Target, Activator of Hsp90 ATPase homologue 1/2-like C-terminal domain-containing protein from Actinomycetes: MSPGNVDRVDQDAPQFGEDQRASHGSFALDVTFSAPPERVYAAFAEPELRVRWFRLPGESQTAEHELDFRVGGGETARNLFVSGDIQERLEYRSRFVDLVPARRLVYVYEAHVDGVRRWVSLVTIELTAQDGGTRLDWTEQYTYLVLSGDGMQDTAHLRGGTRLILNGLATVVDPERYRA

Starting design, a 63-residue minibinder: MTKEEFKEAFTKFILGHVERVLKYAKRQLKKSKSKEEKEDILKSAAEESSDLLNYLAVFLRRN

Computed backbone of the complex, before any changes:
């Protein structure tokens, strides 16, 4: 890899024995809602609530969503993202590993762009009753299989996208948070 | 939508979220009663804003 071309780690999908390594790490976010843990949990569990705050970039008419909220079940989301001349088929697939009502969710998910698996993550979400509301702790361990940037940019993108999704969750469970 | 129109719309979208985070933090600071509560509010607002602004920065670099 030349120093002047840091946007290029490996143009091919990760292969055994290549000079390409998976980039992995973790991050943790926390946020507080005025809603009780049961309401925050319901926003993940109930399809009609979930779709209000969890959707892939793109137009609503191309968005697809399915949720089977049980241990061993999963969630799928698809959309077509369009930006000028760029089109990307986005896909999210998860499987629930552990579900403790109003307290914890653990799931593994994959993110795909144009049929290429870009990263895989393990997410742990913990809900703690706090001052009549809820503290949500989001811990994610990720493995990037195909980088778009230099790794640091990819992590900032993932962390920032997660923050944006959690702001969306607030609009569903904590409407006073963004009251005009 | 052109590439430039999309960049502008996305930028406005993200900056709008940052503004709401900061506006909420200002309201919570007015209500807060302890030094510890104020410090938590400021820390949360800074972290949320930083995450959103970094997200925007990556987007602009890629597009």
């Amino acid at each position: 890899m030349s120093p002047g071309n840091v946007d290029r780690v490996d143009q091919d999908a990760p292969q055994f024995g290549e000079d390409q390594r998976a980039s992995h790490g973790s991050f943790a976010l926390d946020v507080t809602f005025s809603a009780p843990p049961e309401r925050v949990y319901a926003a993940f569990a109930e399809p009609e609530l979930r779709v209000r705050w969890f959707r892939l970039p793109g137009e609503s008419q191309t968005a697809e969503h399915e949720l089977d909220f049980r241990v061993g079940g999963g969630e799928t989301a698809r959309n077509l993202f369009v930006s000028g001349d760029i089109q990307e088929r986005l896909e999210y697939r998860s499987r629930f590993v552990d579900l403790v009502p109003a307290r914890r969710l653990v799931y593994v998910y994959e993110a795909h762009v144009d049929g290429v698996r870009r990263w895989v993550s393990l997410v742990t979400i913990e809900l703690t009753a706090q001052d009549g509301g809820t503290r949500l702790d989001w811990t994610e361990q990720y493995t990037y299989l195909v980088l778009s940037g230099d790794g640091m940019q990819d992590t900032a993108h993932l962390r920032g996208g997660t923050r944006l999704i959690l702001n969306g969750l607030a609009t569903v469970v904590d409407p006073e948070r963004y009251r005009a | 939508m052109t590439k430039e129109e999309f960049k502008e719309a996305f930028t406005k979208f993200i900056l709008g979220h940052v503004e709401r985070v900061l506006k909420y933090a200002k309201r919570q600071l007015k209500k807060s009663k302890s030094k510890e509560e104020k410090e938590d509010i400021l820390k949360s607002a800074a972290e949320e804003s930083s995450d959103l602004l970094n997200y925007l920065a990556v987007f602009l670099r890629r597009n």

The site centres on a target helix running from Gln153 through Thr171, flanked by strand residues Phe81 and Ser83 and a loop from Glu176 to Arg179. The binder lays two helices against it. The first reaches Phe81, Leu164 and the loop, while the second follows the target helix past Arg163, Gly160 and Asp154. All structures and binding outcomes here are computational estimates, and none has been measured.

Each step mutates the template, meaning the best design so far. The first changes Arg20 to Trp, and predicted binding is far weaker. Arg20, on the binder's first helix, rests against target Tyr178, but the variant cannot be placed with confidence. A rigid indole may fit poorly where a flexible arginine lies along the ring.

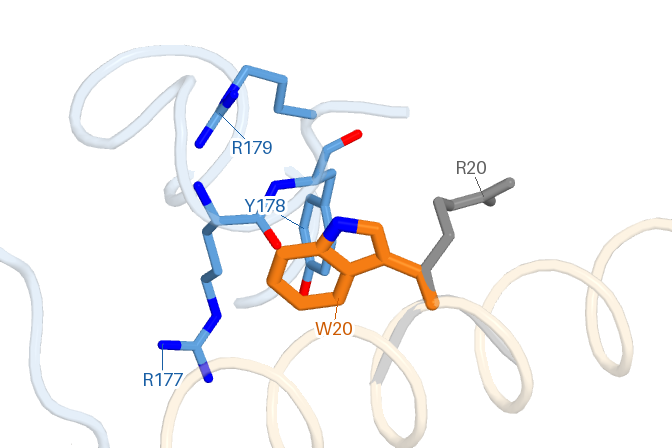
Arg20 to Trp overlaid on the template's pose near target Arg177, Tyr178 and Arg179, with the old side chain gray, the new one orange and target residues blue. Only one of the repeated predictions is pictured each time, with dashes for its possible hydrogen bonds; some don't hold up in repeat predictions, and the text doesn't count them.

Tyr55 to Gln with Arg62 to Thr is also predicted to bind far worse. On the second helix, Tyr55 covers target His157, Gly160 and Gly161, and Arg62 forms a salt bridge with Asp154. No reliable pose emerges, and either loss could be responsible.

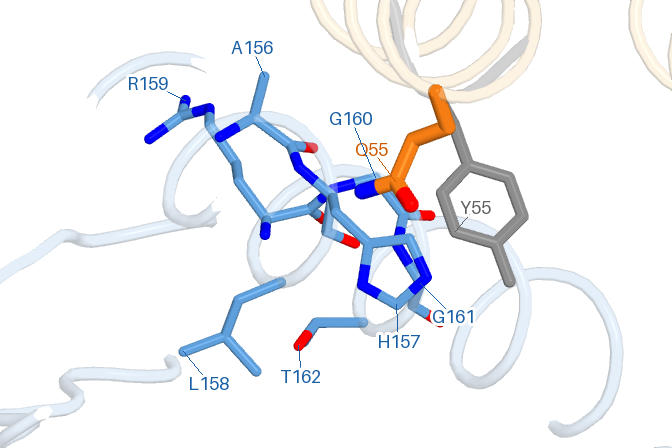
Tyr55 to Gln overlaid on the template's pose, by target His157, Gly160 and Gly161.

Glu48 to Gln leaves predicted binding about level. The amide still lies against target Arg163 but gives up the salt bridge to Arg177. Elsewhere, binder Tyr55 picks up target Asn5 and binder Arg62 picks up Ser148. The bridge seems dispensable, or these contacts offset it. The template keeps Glu48.

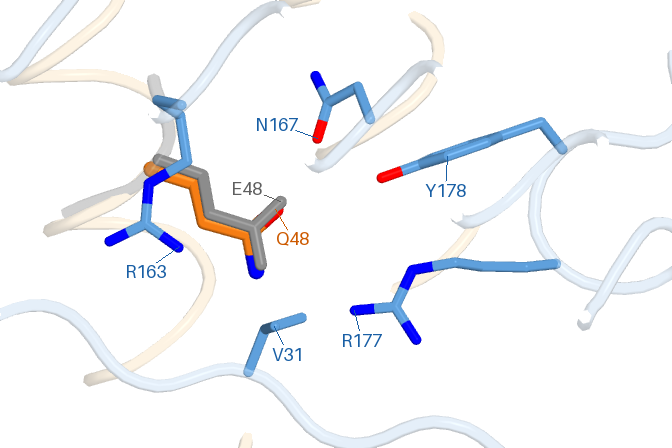
Glu48 to Gln, with target Arg163 and Arg177.

Lys43 to Pro is inferior by the score. Neither residue holds a steady contact with the target, though binder Arg61 loses Gln153 and Glu48 gains a hydrogen bond to Tyr178. Proline lacks the backbone NH that a helix needs, so it probably disturbs the second helix and the side chains it presents.

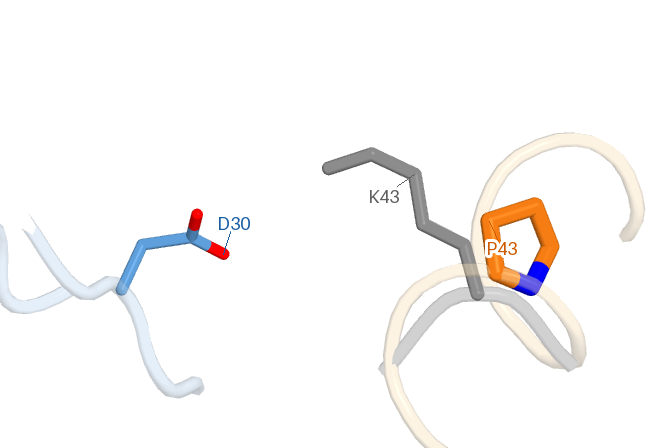
Lys43 to Pro, with target Asp30.

With Met1 to Leu and Lys23 to Trp, predicted binding is weaker. Originally Met1 only grazes target Gly84, and Lys23, on the first helix, grazes Ala180. The variant docks differently, with Trp23 against Pro57 and Phe81 and Leu1 brushing Phe16. The indole may favor that hydrophobic patch at the expense of the original arrangement.

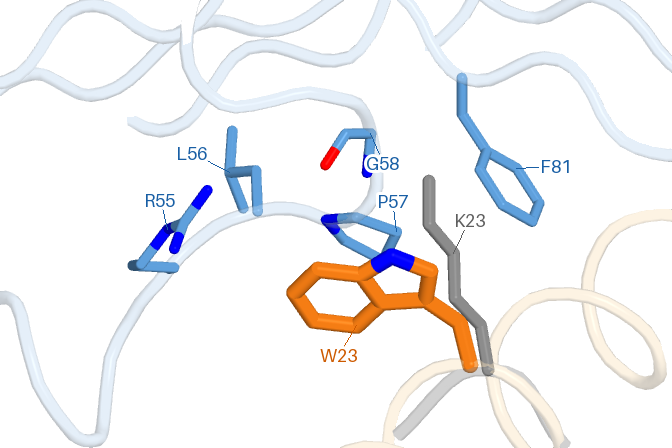
Lys23 to Trp, with the old binder overlaid on the new pose near target Pro57 and Phe81.

Next come Lys23 to Arg and Asp51 to Phe, a pair predicted to bind much worse. Asp51, on the second helix, forms salt bridges with both target Arg159 and Arg163, which a phenyl ring cannot do. The model finds no convincing placement. Losing the carboxylate is the likelier cause, since the other mutation is conservative and peripheral, but they are not tested apart.

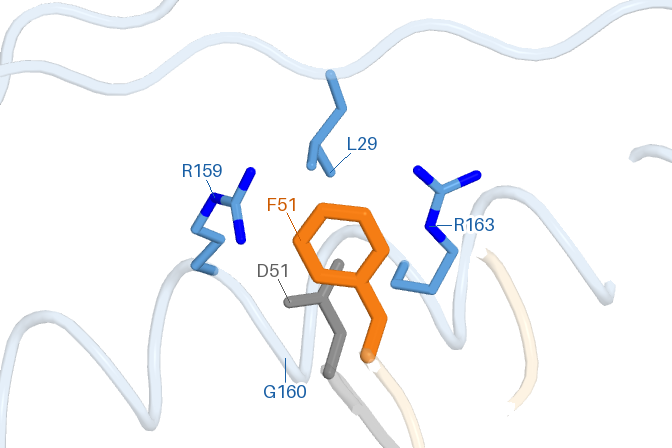
Asp51 to Phe, with target Arg159 and Arg163.

Lys23 to Phe together with Glu48 to Ser is far inferior by the score. The binder shifts again, putting Phe23 on target Pro57 and Phe81, while residue 48 leaves Arg163 and Arg177 and just brushes His157. Both variants with an aromatic residue at 23 find the same patch, which suggests that the ring drives the move, although the serine may add to the cost.

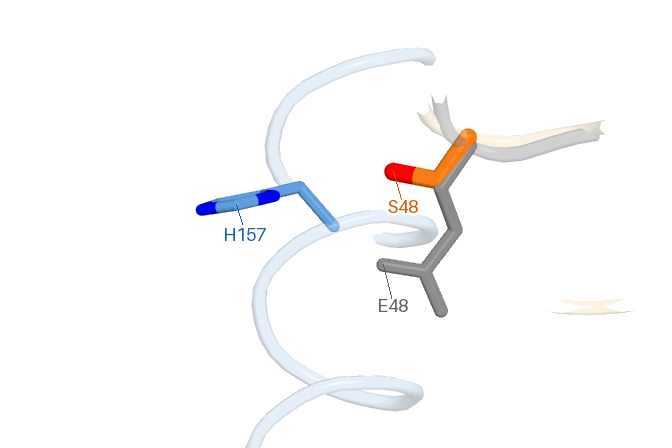
Glu48 to Ser, with the old binder overlaid on the new pose near target His157.

Glu48 to Asp with Arg62 to Glu makes little difference to predicted binding. Asp48 stays against target Arg163 without bridging to Arg177, and Glu62 loses Asp154 and only skims Ser148. Two salt bridges go at no net cost, though opposing effects could be cancelling. Neither mutation is carried forward from this step.

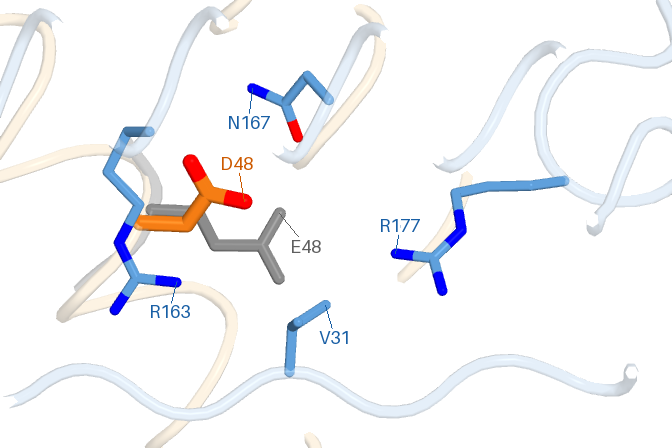
Glu48 to Asp, with target Arg163 and Arg177.

Tyr55 to Ser, on its own, makes predicted binding far weaker. Serine retains target Gly160 but loses His157 and Gly161. Glycines leave a shallow, exposed stretch on a helix, which a broad ring can cover and a small side chain cannot. Losing that cover could also account for the earlier result with Gln55.

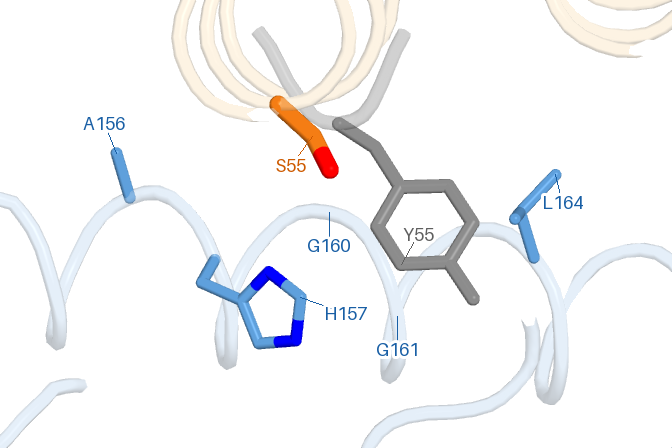
Tyr55 to Ser, with target His157, Gly160 and Gly161.

The design carrying Phe13 to Lys and His17 to Asn is predicted to bind better. Both positions, a turn apart on the first helix, contact target Leu164 before and after, lysine presumably through its aliphatic stem. Asn17 adds a hydrogen bond to target Asn167, a plausible source of the gain, though the credit belongs to the pair. This becomes the template.

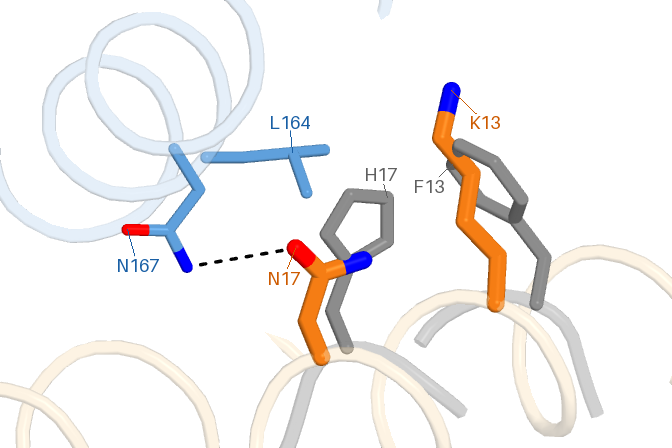
His17 to Asn and Phe13 to Lys, with target Leu164 and Asn167.

On this background, Glu48 to Gln plus Tyr55 to Ile is predicted to bind far worse. The template's contacts from Glu48 to target Arg163 and Arg177, and from Tyr55 to the glycines, give way to an uncertain pose. Gln48 was tolerated earlier, so suspicion falls on isoleucine, which is hydrophobic but lacks a ring's flat face and reach.

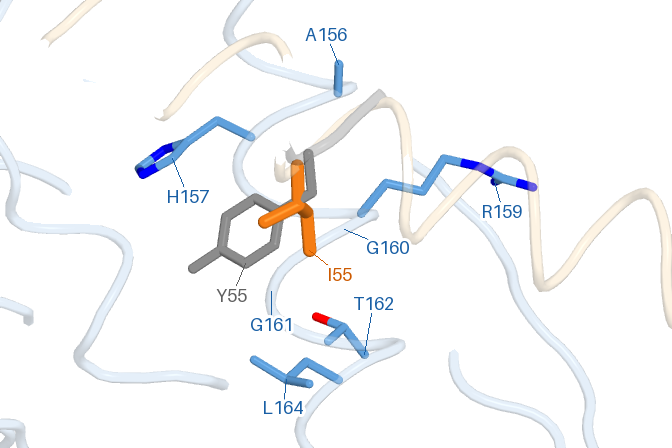
Tyr55 to Ile overlaid on the template's pose, by target His157, Gly160 and Gly161.

Glu47 to Gln and Arg62 to Lys together come out about even by the score. Gln47 removes a negative charge near target Asp30 and lightly touches Arg159 and Arg163. Arg62 in this template only skims Asp154 and its surroundings, and Lys62 is similarly loose near Ser148 and Gln153. Relieving the apparent repulsion brings no visible benefit, and the template stands.

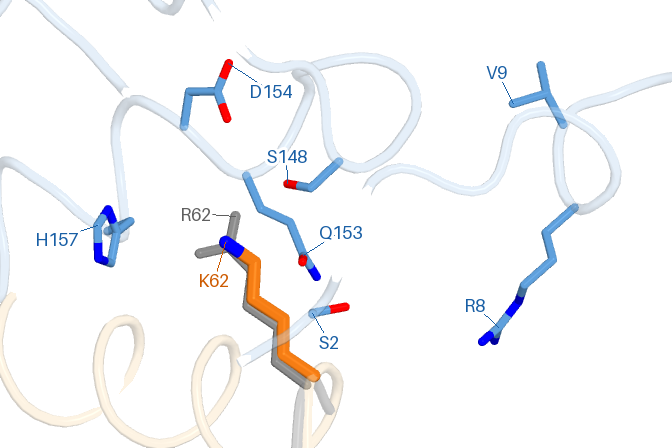
Arg62 to Lys, with target Ser148, Gln153 and Asp154.

Predicted binding is essentially unchanged by Lys13 to Val. The shorter valine has only a light touch on target Leu164, while binder Asn63 gains a hydrogen bond to Arg8. The earlier improvement therefore seems not to need lysine specifically, but Lys13 stays.

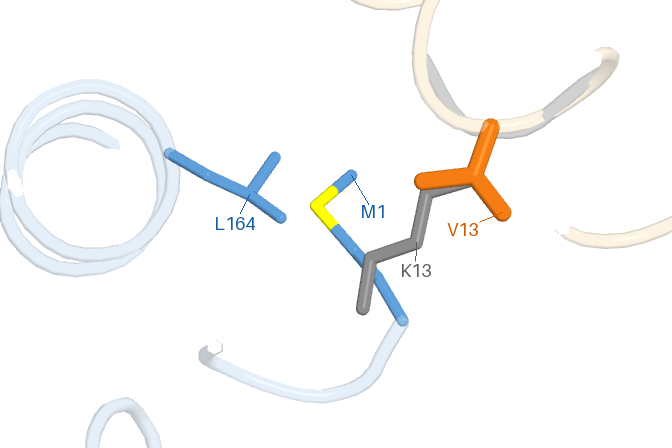
Lys13 to Val, with target Leu164.

Arg62 to Phe is far inferior by the score. The arginine makes only glancing contacts with target Asp10, Ser148, Gln153, Asp154 and His157, yet the variant has no dependable pose. Such light contacts do not explain so large a drop. Since variants with Glu or Lys here held their ground, this polar edge may simply suit a hydrophobic ring poorly.

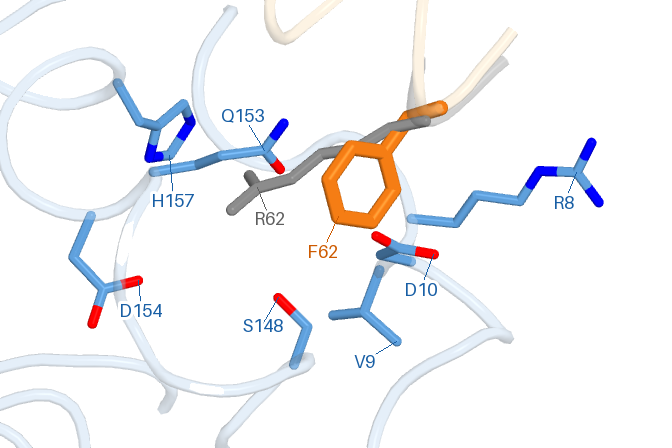
Arg62 to Phe overlaid on the template's pose, near target Ser148, Gln153, Asp154 and His157.

With Glu48 to Asp alone, predicted binding is stronger. The shorter acid keeps target Arg163 and trades the Arg177 salt bridge for a hydrogen bond to Asn167, while binder Asn17 loses its own bond to that residue. A short carboxylate may fit more neatly between Arg163 and Asn167. The same mutation brought no gain when paired with Glu62 on the starting design, so its benefit appears to depend on context. It is carried forward.

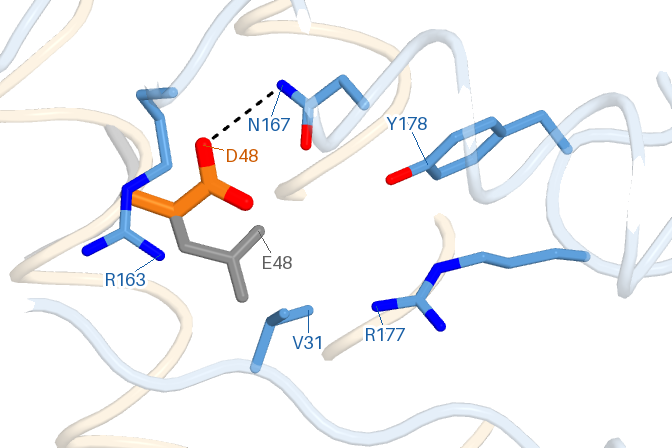
Glu48 to Asp, with target Arg163, Asn167 and Arg177.

The best design thus combines Phe13 to Lys, His17 to Asn and Glu48 to Asp. It has a confidently modelled interface and is predicted to bind far better than the start.

Final sequence: MTKEEFKEAFTKKILGNVERVLKYAKRQLKKSKSKEEKEDILKSAAEDSSDLLNYLAVFLRRN

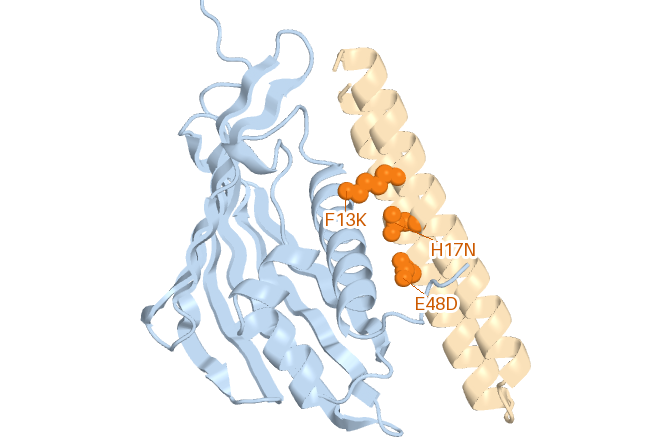
The final complex, with the target pale blue, the binder pale orange and the side chains that differ from the start as orange spheres.

For this target, the predictions favor a broad ring at binder position 55, where tyrosine covers His157, Gly160 and Gly161, and short acids at 51 and 48. Asp51 pairs with Arg159 and Arg163, and Asp48 lies against Arg163 while hydrogen bonding to Asn167. Target Leu164 is surrounded by binder Lys13, Ile14, Asn17 and Leu52, and the pair at 13 and 17 does better without its original rings. Arg20 is worth keeping against Tyr178. Binder Phe6 on Phe81, and Tyr24 and Arg27 at the Arg177 loop, also persist, though they are never varied.

There is more latitude at 47, and at 62, where either charge appears acceptable even though Arg62 bridges to Asp154 in the final model. The predictions argue against tryptophan at 20, aromatic residues at 23, phenylalanine at 51 or 62, proline within the second helix, and giving up the ring at 55.